The target was a glycosyltransferase family 8 protein from Megamonas funiformis, possibly a single domain of it, and the binder was a 65-residue miniprotein.

Target sequence: MFENAVKNKINLSGNNKKSDFHIAFGISKTFTYPVGVLITSILENNKDMKINFHIFVDDKIEDKELNRFKELVEFYDTDIIIYEIDNSEFLNLDDREFTIAAYYRFAIPYQLKDITDKYLYIDADMILIKNGGGKELC

Starting binder sequence: QAERLADAIVEFLKSLSPDSTLSLDVFEGGEPVGVERFRSDSEDIEEDRKRMVEFLEKNLPAWAN

A model of the two together, with the target as the first chain:
Amino acid sequence: MFENAVKNKINLSGNNKKSDFHIAFGISKTFTYPVGVLITSILENNKDMKINFHIFVDDKIEDKELNRFKELVEFYDTDIIIYEIDNSEFLNLDDREFTIAAYYRFAIPYQLKDITDKYLYIDADMILIKNGGGKELC
Amino acid sequence: QAERLADAIVEFLKSLSPDSTLSLDVFEGGEPVGVERFRSDSEDIEEDRKRMVEFLEKNLPAWAN
Repeated sequence: MFENAVKNKINLSGNNKKSDFHIAFGISKTFTYPVGVLITSILENNKDMKINFHIFVDDKIEDKELNRFKELVEFYDTDIIIYEIDNSEFLNLDDREFTIAAYYRFAIPYQLKDITDKYLYIDADMILIKNGGGKELC
Repeated sequence: QAERLADAIVEFLKSLSPDSTLSLDVFEGGEPVGVERFRSDSEDIEEDRKRMVEFLEKNLPAWAN
């Protein structure tokens, strides 16, 4: 199930420069913009480090959001890899206290084991939801 | 380094809706070695920031330099 959950990878990595700093996210597609804001803030506050970002997202990332990540790689010294998950096997987990995207964290080790031994996973588990009709941005 | 990372994460957390939570999990060798959770509506954000910095320094020592 989790070992084969990733169906496509989009590698936006720029150059050959190596880094030991890896941050991973598992998100639904609606959180792509907020995660982009967080990544930008991290990069602005840590310009002296090369950080590799691994974004696990359900379905296909939209072209608009993909272009925003390409701009980050062009502007900052960072590498970004996007992993597109087929969540069809995860839909049977719907009686959980977490969103289905919370389960994407279990796919991450299979993809990162040949890249890094250590990483920080950030889960904005947003139940977010919401004050009365407030929009969830994540 | 951990302080600057924590600052960026805290600002993001504060931008979320009330009742949002954020989890930081550190994985090493494919295993979780540390987990902390934070709320967007925390009553003591400075204490949460300190706790976040301590967590990052403890579990990601290469980032503490």

All structures here were modeled, so every effect on binding should be read as a prediction rather than a measurement.

The binder's first strand ran antiparallel to the target segment from D117 to D125, held by backbone hydrogen bonds from binder T21, S23, D25, F27 and G29. Its first helix laid L5, A8, I9 and F12 against a largely nonpolar patch that included target P34, L38, I42 and I122, while binder R4 formed a salt bridge with target D48. Near the binder's C-terminus, L56, L60 and W63 covered target F21, I23, M49, K118 and L120. Each design made replacements in the baseline, the best binder up to that point, and was compared with it.

## Design 1: A62->V

Binder A62, in the C-terminal loop, only grazed target F21. The replacement was predicted to be neutral, and the baseline stayed. Valine made the same glancing contact, so its extra carbons apparently found little to cover.

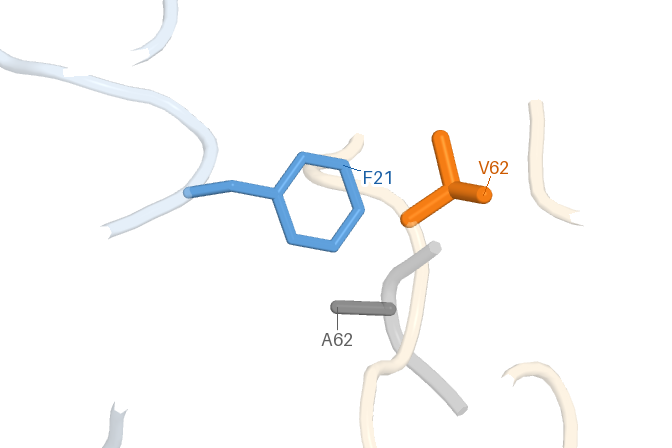
A62->V beside target F21, with the old side chain in gray, the new one in orange and target residues in blue. Each close-up shows one of several predicted models, with close polar atoms joined by dashes; the description keeps to bonds found in a majority of the models.

## Design 2: Q1->R

The binder's N-terminal Q1 rested on target M49. The calculation neither favored nor disfavored arginine. R1 kept that contact and added a salt bridge to target D48, but an exposed ion pair at a mobile chain end may be worth little, especially with binder R4 already engaging the same carboxylate.

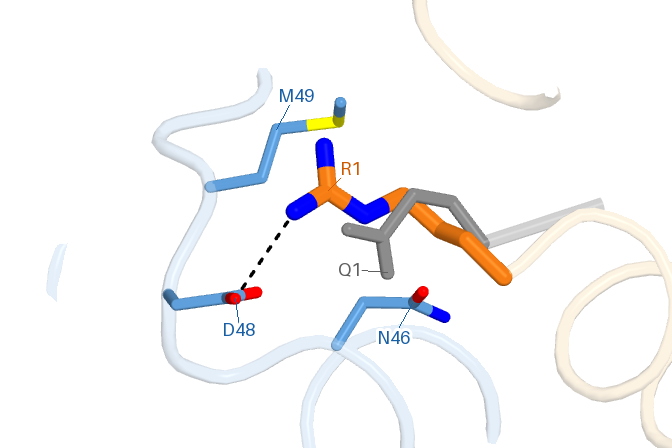
Q1->R with target N46, D48 and M49.

## Design 3: L24->Q

Binder L24, midway along the first strand, packed against target I122. Glutamine was predicted to bind far worse and was dropped. The model no longer placed the binder with confidence, so no new contacts could be read. A polar amide probably suited this greasy spot poorly, and it may also have unsettled the binder's own core.

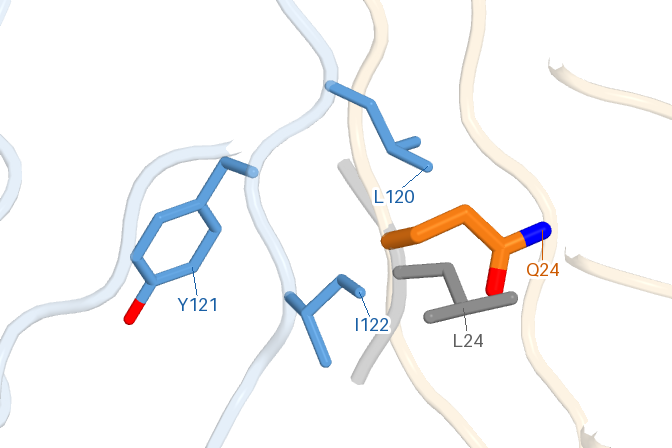
L24->Q with target L120, Y121 and I122.

## Design 4: A8->Y

In the binder's first helix, A8 lay against target S41 and I42. Predicted binding was about the same with tyrosine, which was not kept. Y8 retained both contacts and reached target N45, packing on it and forming a hydrogen bond. Binder R4 meanwhile lost its packing on N45 and its salt bridge to target D48, so gains and losses may have canceled.

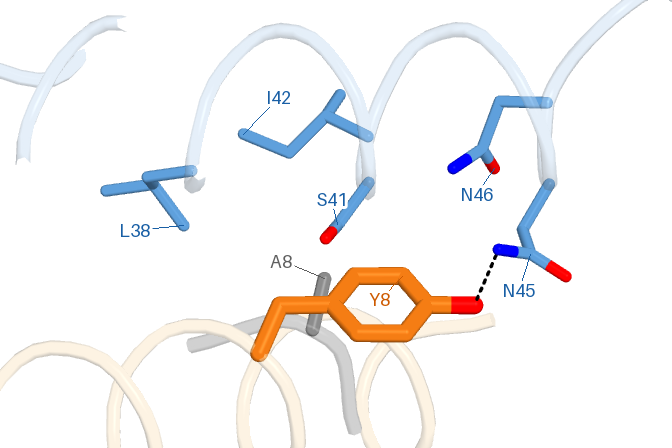
A8->Y with target L38, S41, I42, N45 and N46.

## Design 5: L16->F

Binder L16, in the loop after the first helix, touched target M126. Phenylalanine was predicted to make little difference, leaving the baseline unchanged. The ring sat on the same methionine, suggesting that either nonpolar side chain served. The backbone hydrogen bond from binder T21 to target D125 disappeared without evident cost.

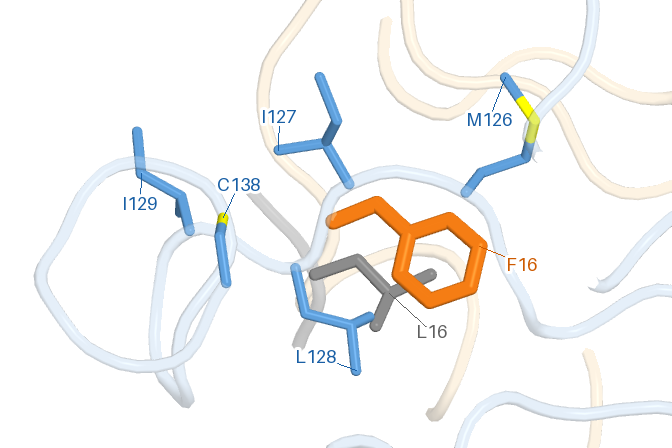
L16->F with target M126, I127, L128, I129 and C138.

## Design 6: L60->A

Binder L60, in the C-terminal loop, packed on target K118 and L120. Trimming it to alanine was predicted to be neutral and was not carried forward. A60 left L120 and only brushed K118, which implied that the leucine's contacts contributed little.

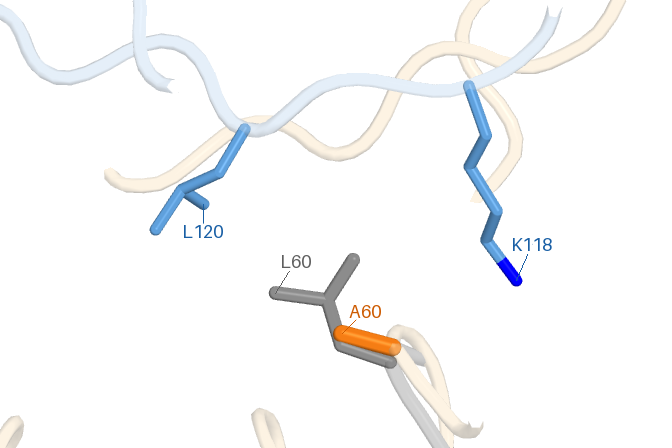
L60->A with target K118 and L120.

## Design 7: I9->L + K14->Q

Both positions were in the binder's first helix, where I9 contacted target I122 and K14 had no persistent partner on the target. The calculation showed no real preference, and the baseline held. L9 packed on target L38 instead of I122, while Q14 stayed out of the interface. One nonpolar contact seemed to have been traded for another.

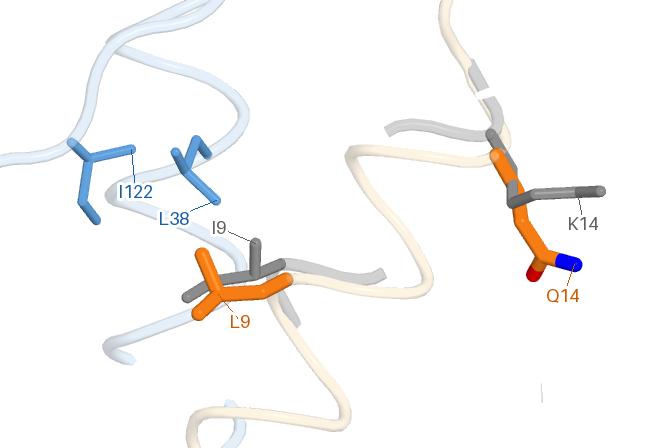
I9->L + K14->Q with target L38 and I122.

## Design 8: E11->V + L56->F

Binder E11, in the first helix, skimmed target S41, and L56, in the second, lay on target L120. This design was predicted to bind about as well as the baseline and was set aside. V11 made no lasting target contact and F56 still covered L120, so the larger ring apparently did the leucine's job and no more.

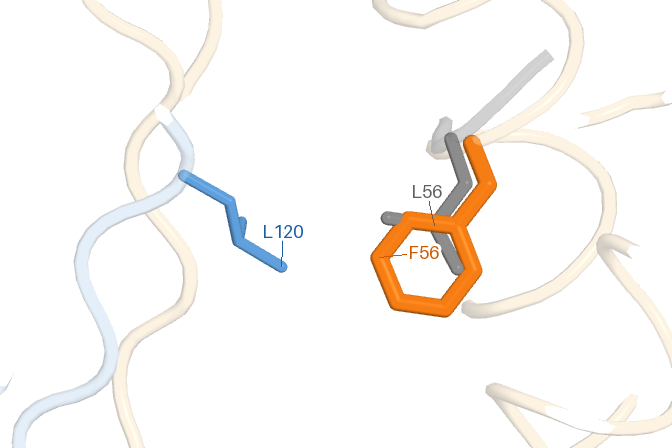
L56->F with target L120.

## Design 9: I9->F + R37->M

Binder I9 packed on target I122, while R37, in the second strand, was just within reach of target D125. The pair was predicted to be neutral, so neither was kept. F9 spread over target L38, I42, L120 and I122, and M37 lost touch with the target. However, binder L5 left I42, binder L22 left I122, and binder D25 lost its salt bridge to target R105. The ring may largely have taken over surface that its neighbors had covered.

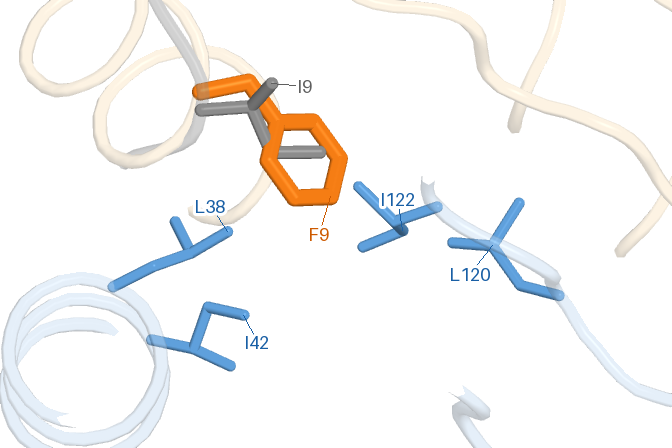
I9->F with target L38, I42, L120 and I122.

## Design 10: S20->W + L22->N

In the binder's first strand, S20 grazed target L128 and L22 packed on target I122. The calculation disfavored this design, and the baseline remained. W20 only brushed target I127. N22 gave up the nonpolar contact for a hydrogen bond to the backbone of target D123, and binder T21 no longer paired with target D125. A polar residue on the strand's hydrophobic face was a plausible cause, although the two replacements were not separated.

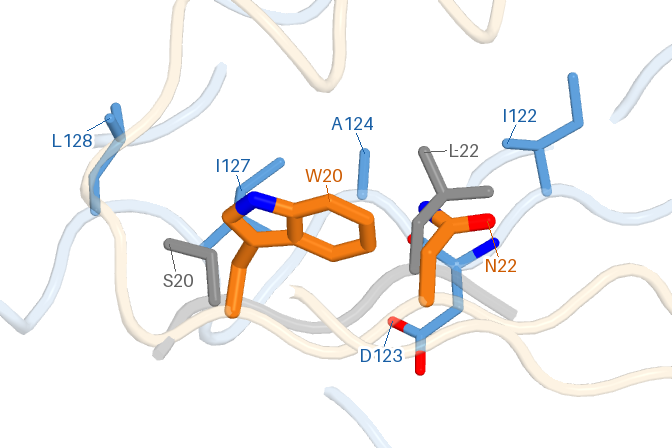
S20->W + L22->N with target I122, D123, A124, I127 and L128.

## Design 11: S17->P + F27->W

Binder S17, in the loop before the first strand, had no regular target contact. F27, in that strand, packed on target Y119 and Y121 and made a backbone hydrogen bond to Y119. Together the replacements were predicted to bind better, and they formed the new baseline.

P17 settled against target M126. W27 kept its hydrogen bond and packing with Y119, and reached from Y121 over to target R105, F106 and P109. The broad indole probably suited the flat arginine and proline surfaces, and P17 may have stiffened its loop, but this design alone could not divide the credit.

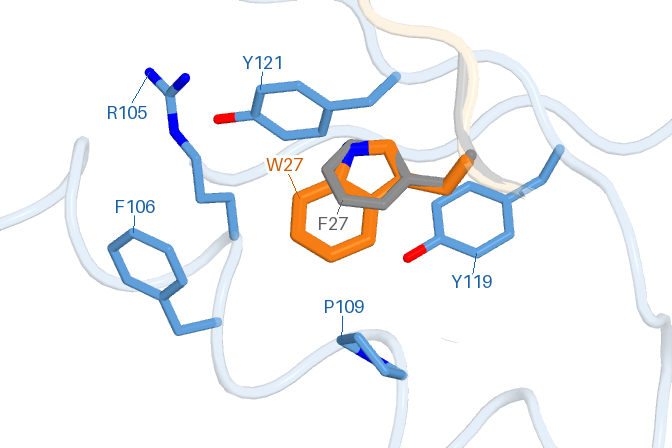
F27->W with target R105, F106, P109, Y119 and Y121.

## Design 12: D25->E

Binder D25, in the first strand, formed a salt bridge with target R105 and both packed on and backbone-paired with target Y121. Glutamate was predicted to be beneficial and joined the baseline. E25 had the same partners, and binder V26 now touched target K118. The extra methylene may have let the carboxylate meet the arginine more comfortably, and glutamate generally suits strands better than aspartate does.

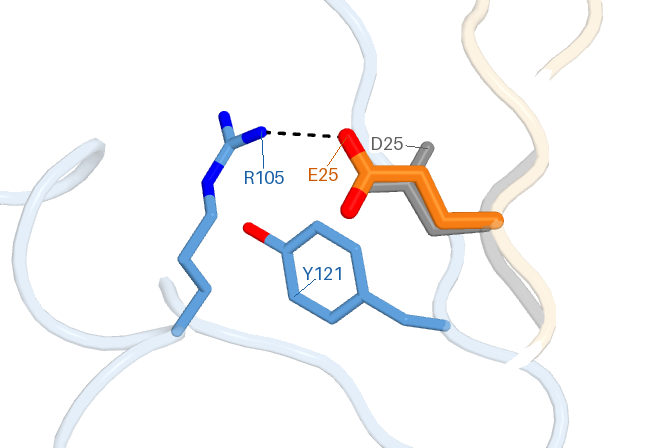
D25->E with target R105 and Y121.

## Design 13: L5->F + P17->Y

Binder L5, in the first helix, packed on target I42, and loop residue P17 lightly touched target M126 and I127 in the current baseline. The combination was predicted to bind worse and was discarded. F5 extended to target I23 and L120, but Y17 found no stable contact. Binder W63 moved from target I51 to L120, and the pairing of binder T21 with target D125 was lost. Crowding by F5 or a looser loop without proline could each have been responsible.

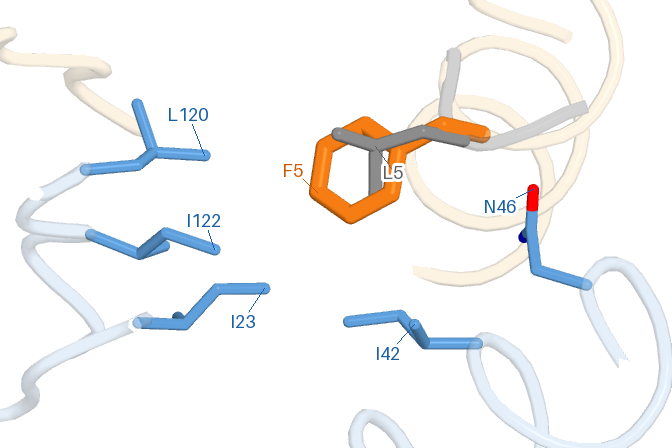
L5->F with target I23, I42, N46, L120 and I122.

## Design 14: L22->P

Binder L22, early in the first strand, lay against target I122. Proline was predicted to be deleterious, and the leucine stayed. P22 made only faint contact with target D123 and M126, while binder T21 lost its hydrogen bond to target D125 and binder L16 left M126. Proline lacks a backbone NH and fits poorly in a strand, so it likely distorted this end of the pairing.

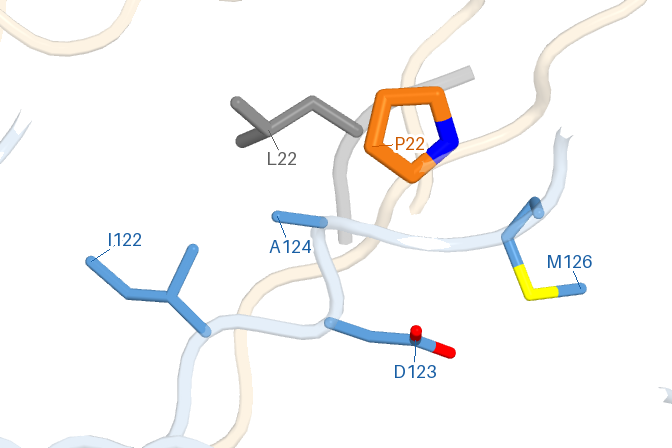
L22->P with target I122, D123, A124 and M126.

## Design 15: V26->Y

Binder V26, further along the same strand, rested on target K118. Tyrosine was disfavored by the calculation and was not adopted. Y26 still packed on the lysine, but K118 lost its salt bridge with binder E28, its hydrogen bond with the backbone of binder N59 and its packing with binder L60. The bulky ring probably displaced these partners.

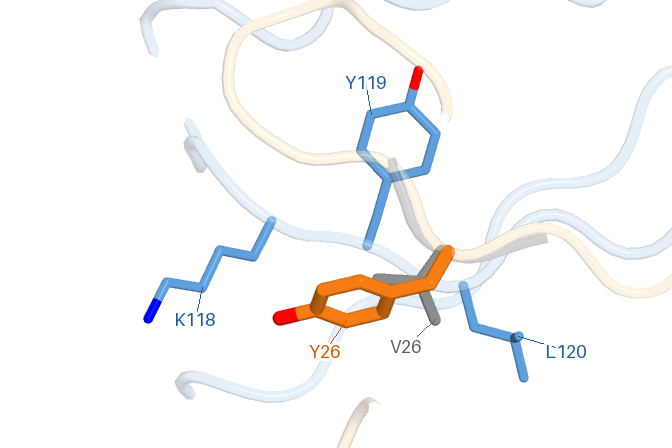
V26->Y with target K118, Y119 and L120.

## Design 16: A8->P

In this baseline, binder A8 in the first helix contacted target S41, I42 and N45. The design with proline was predicted to bind better and became the baseline. P8 touched the same residues, while binder R4 gained backbone hydrogen bonds to target N45 and N46 and binder I9 regained target I122. Some contacts elsewhere lapsed, including binder L22 with I122 and binder E28 with target K118. Proline usually disrupts helices, but here it may have reshaped the helix's start so that it seated more closely.

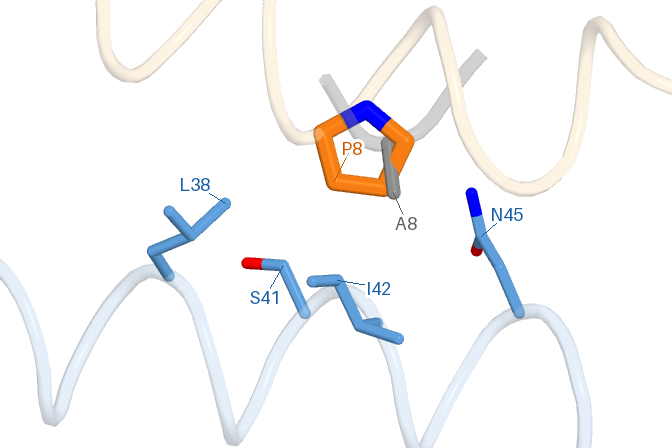
A8->P with target L38, S41, I42 and N45.

## Design 17: W27->F

Binder W27 packed on target R105, P109 and Y119, with a backbone hydrogen bond to Y119. Restoring phenylalanine was predicted to weaken binding, so tryptophan was retained. F27 kept the hydrogen bond but fell back to target Y119 and Y121. This isolated position 27 and supported the inference that the indole's reach to R105 and P109 had contributed in design 11.

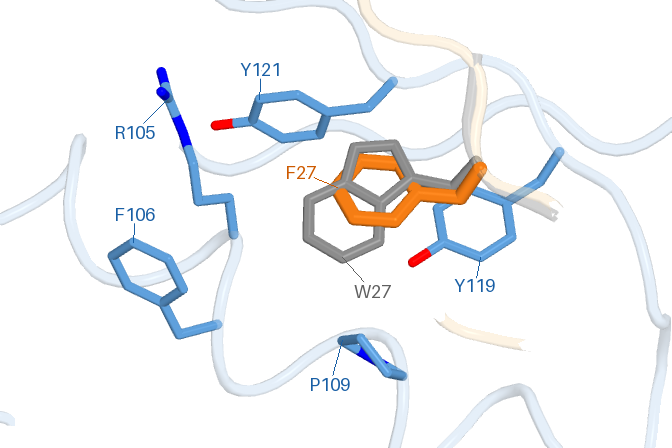
W27->F with target R105, F106, P109, Y119 and Y121.

## Design 18: R39->H

Binder R39, in the second strand, made marginal contact with target I127. Histidine left predicted binding essentially unchanged and was not kept. H39 had no consistent target contact, as might be expected for a shorter side chain at the fringe of the interface.

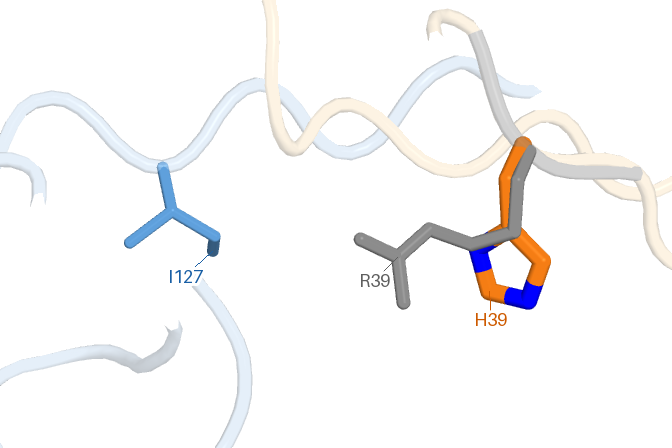
R39->H with target I127.

## Design 19: F12->L

Binder F12, in the first helix, packed on target P34, L38 and A124. Leucine was predicted to be neutral, and the baseline stood. L12 only grazed P34 and L38, and binder P8 lost contact with target N45. The contacts did not explain why so much thinner packing carried no clear penalty.

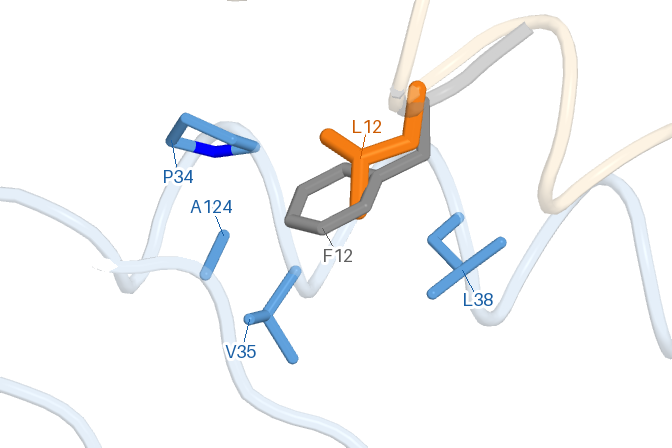
F12->L with target P34, V35, L38 and A124.

## The final design and what the target wanted

Design 16 was the best overall, carrying A8->P + S17->P + D25->E + F27->W. It was predicted to bind far better than the starting design, and its interface was modeled with confidence.

Final binder sequence: QAERLADPIVEFLKSLPPDSTLSLEVWEGGEPVGVERFRSDSEDIEEDRKRMVEFLEKNLPAWAN

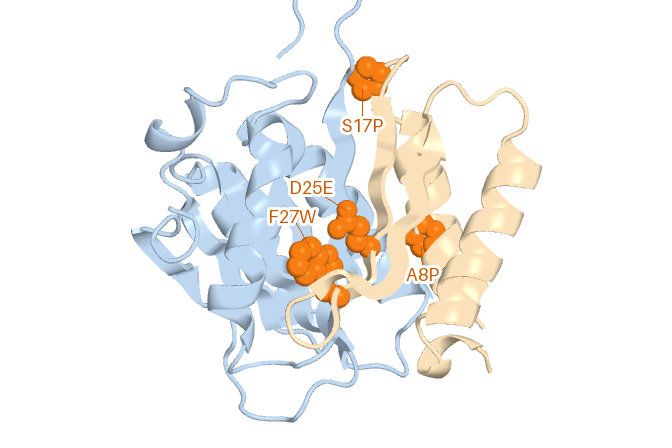
The final complex, with the target in pale blue, the binder in pale orange and the side chains that differ from the start as orange spheres.

The predictions favored a binder built around a regular strand paired with target D117 to D125. On one face, that strand did best with leucine at binder position 24 against target I122, leucine at 22, and a compact valine at 26 beside target K118. On the other, the calculation preferred glutamate to aspartate at 25, opposite target R105, and tryptophan to phenylalanine at 27, across target R105, P109 and Y119.

The binder's first helix supplied nonpolar cover for target L38, I42 and I122 through positions 5, 9 and 12, with some latitude in size at 9 and 12. Proline was favored at 8, against target S41, I42 and N45. Proline at 17, near target M126, belonged to a favored pair but was never tested alone.

The predictions argued most strongly against glutamine at binder position 24, and also against proline at 22 and tyrosine at 26. Tryptophan at 20 with asparagine at 22, and phenylalanine at 5 with tyrosine at 17, were disfavored as pairs. The changes tried at binder positions 1, 16, 39, 60 and 62 made little predicted difference, and extra contacts alone did not ensure a predicted gain.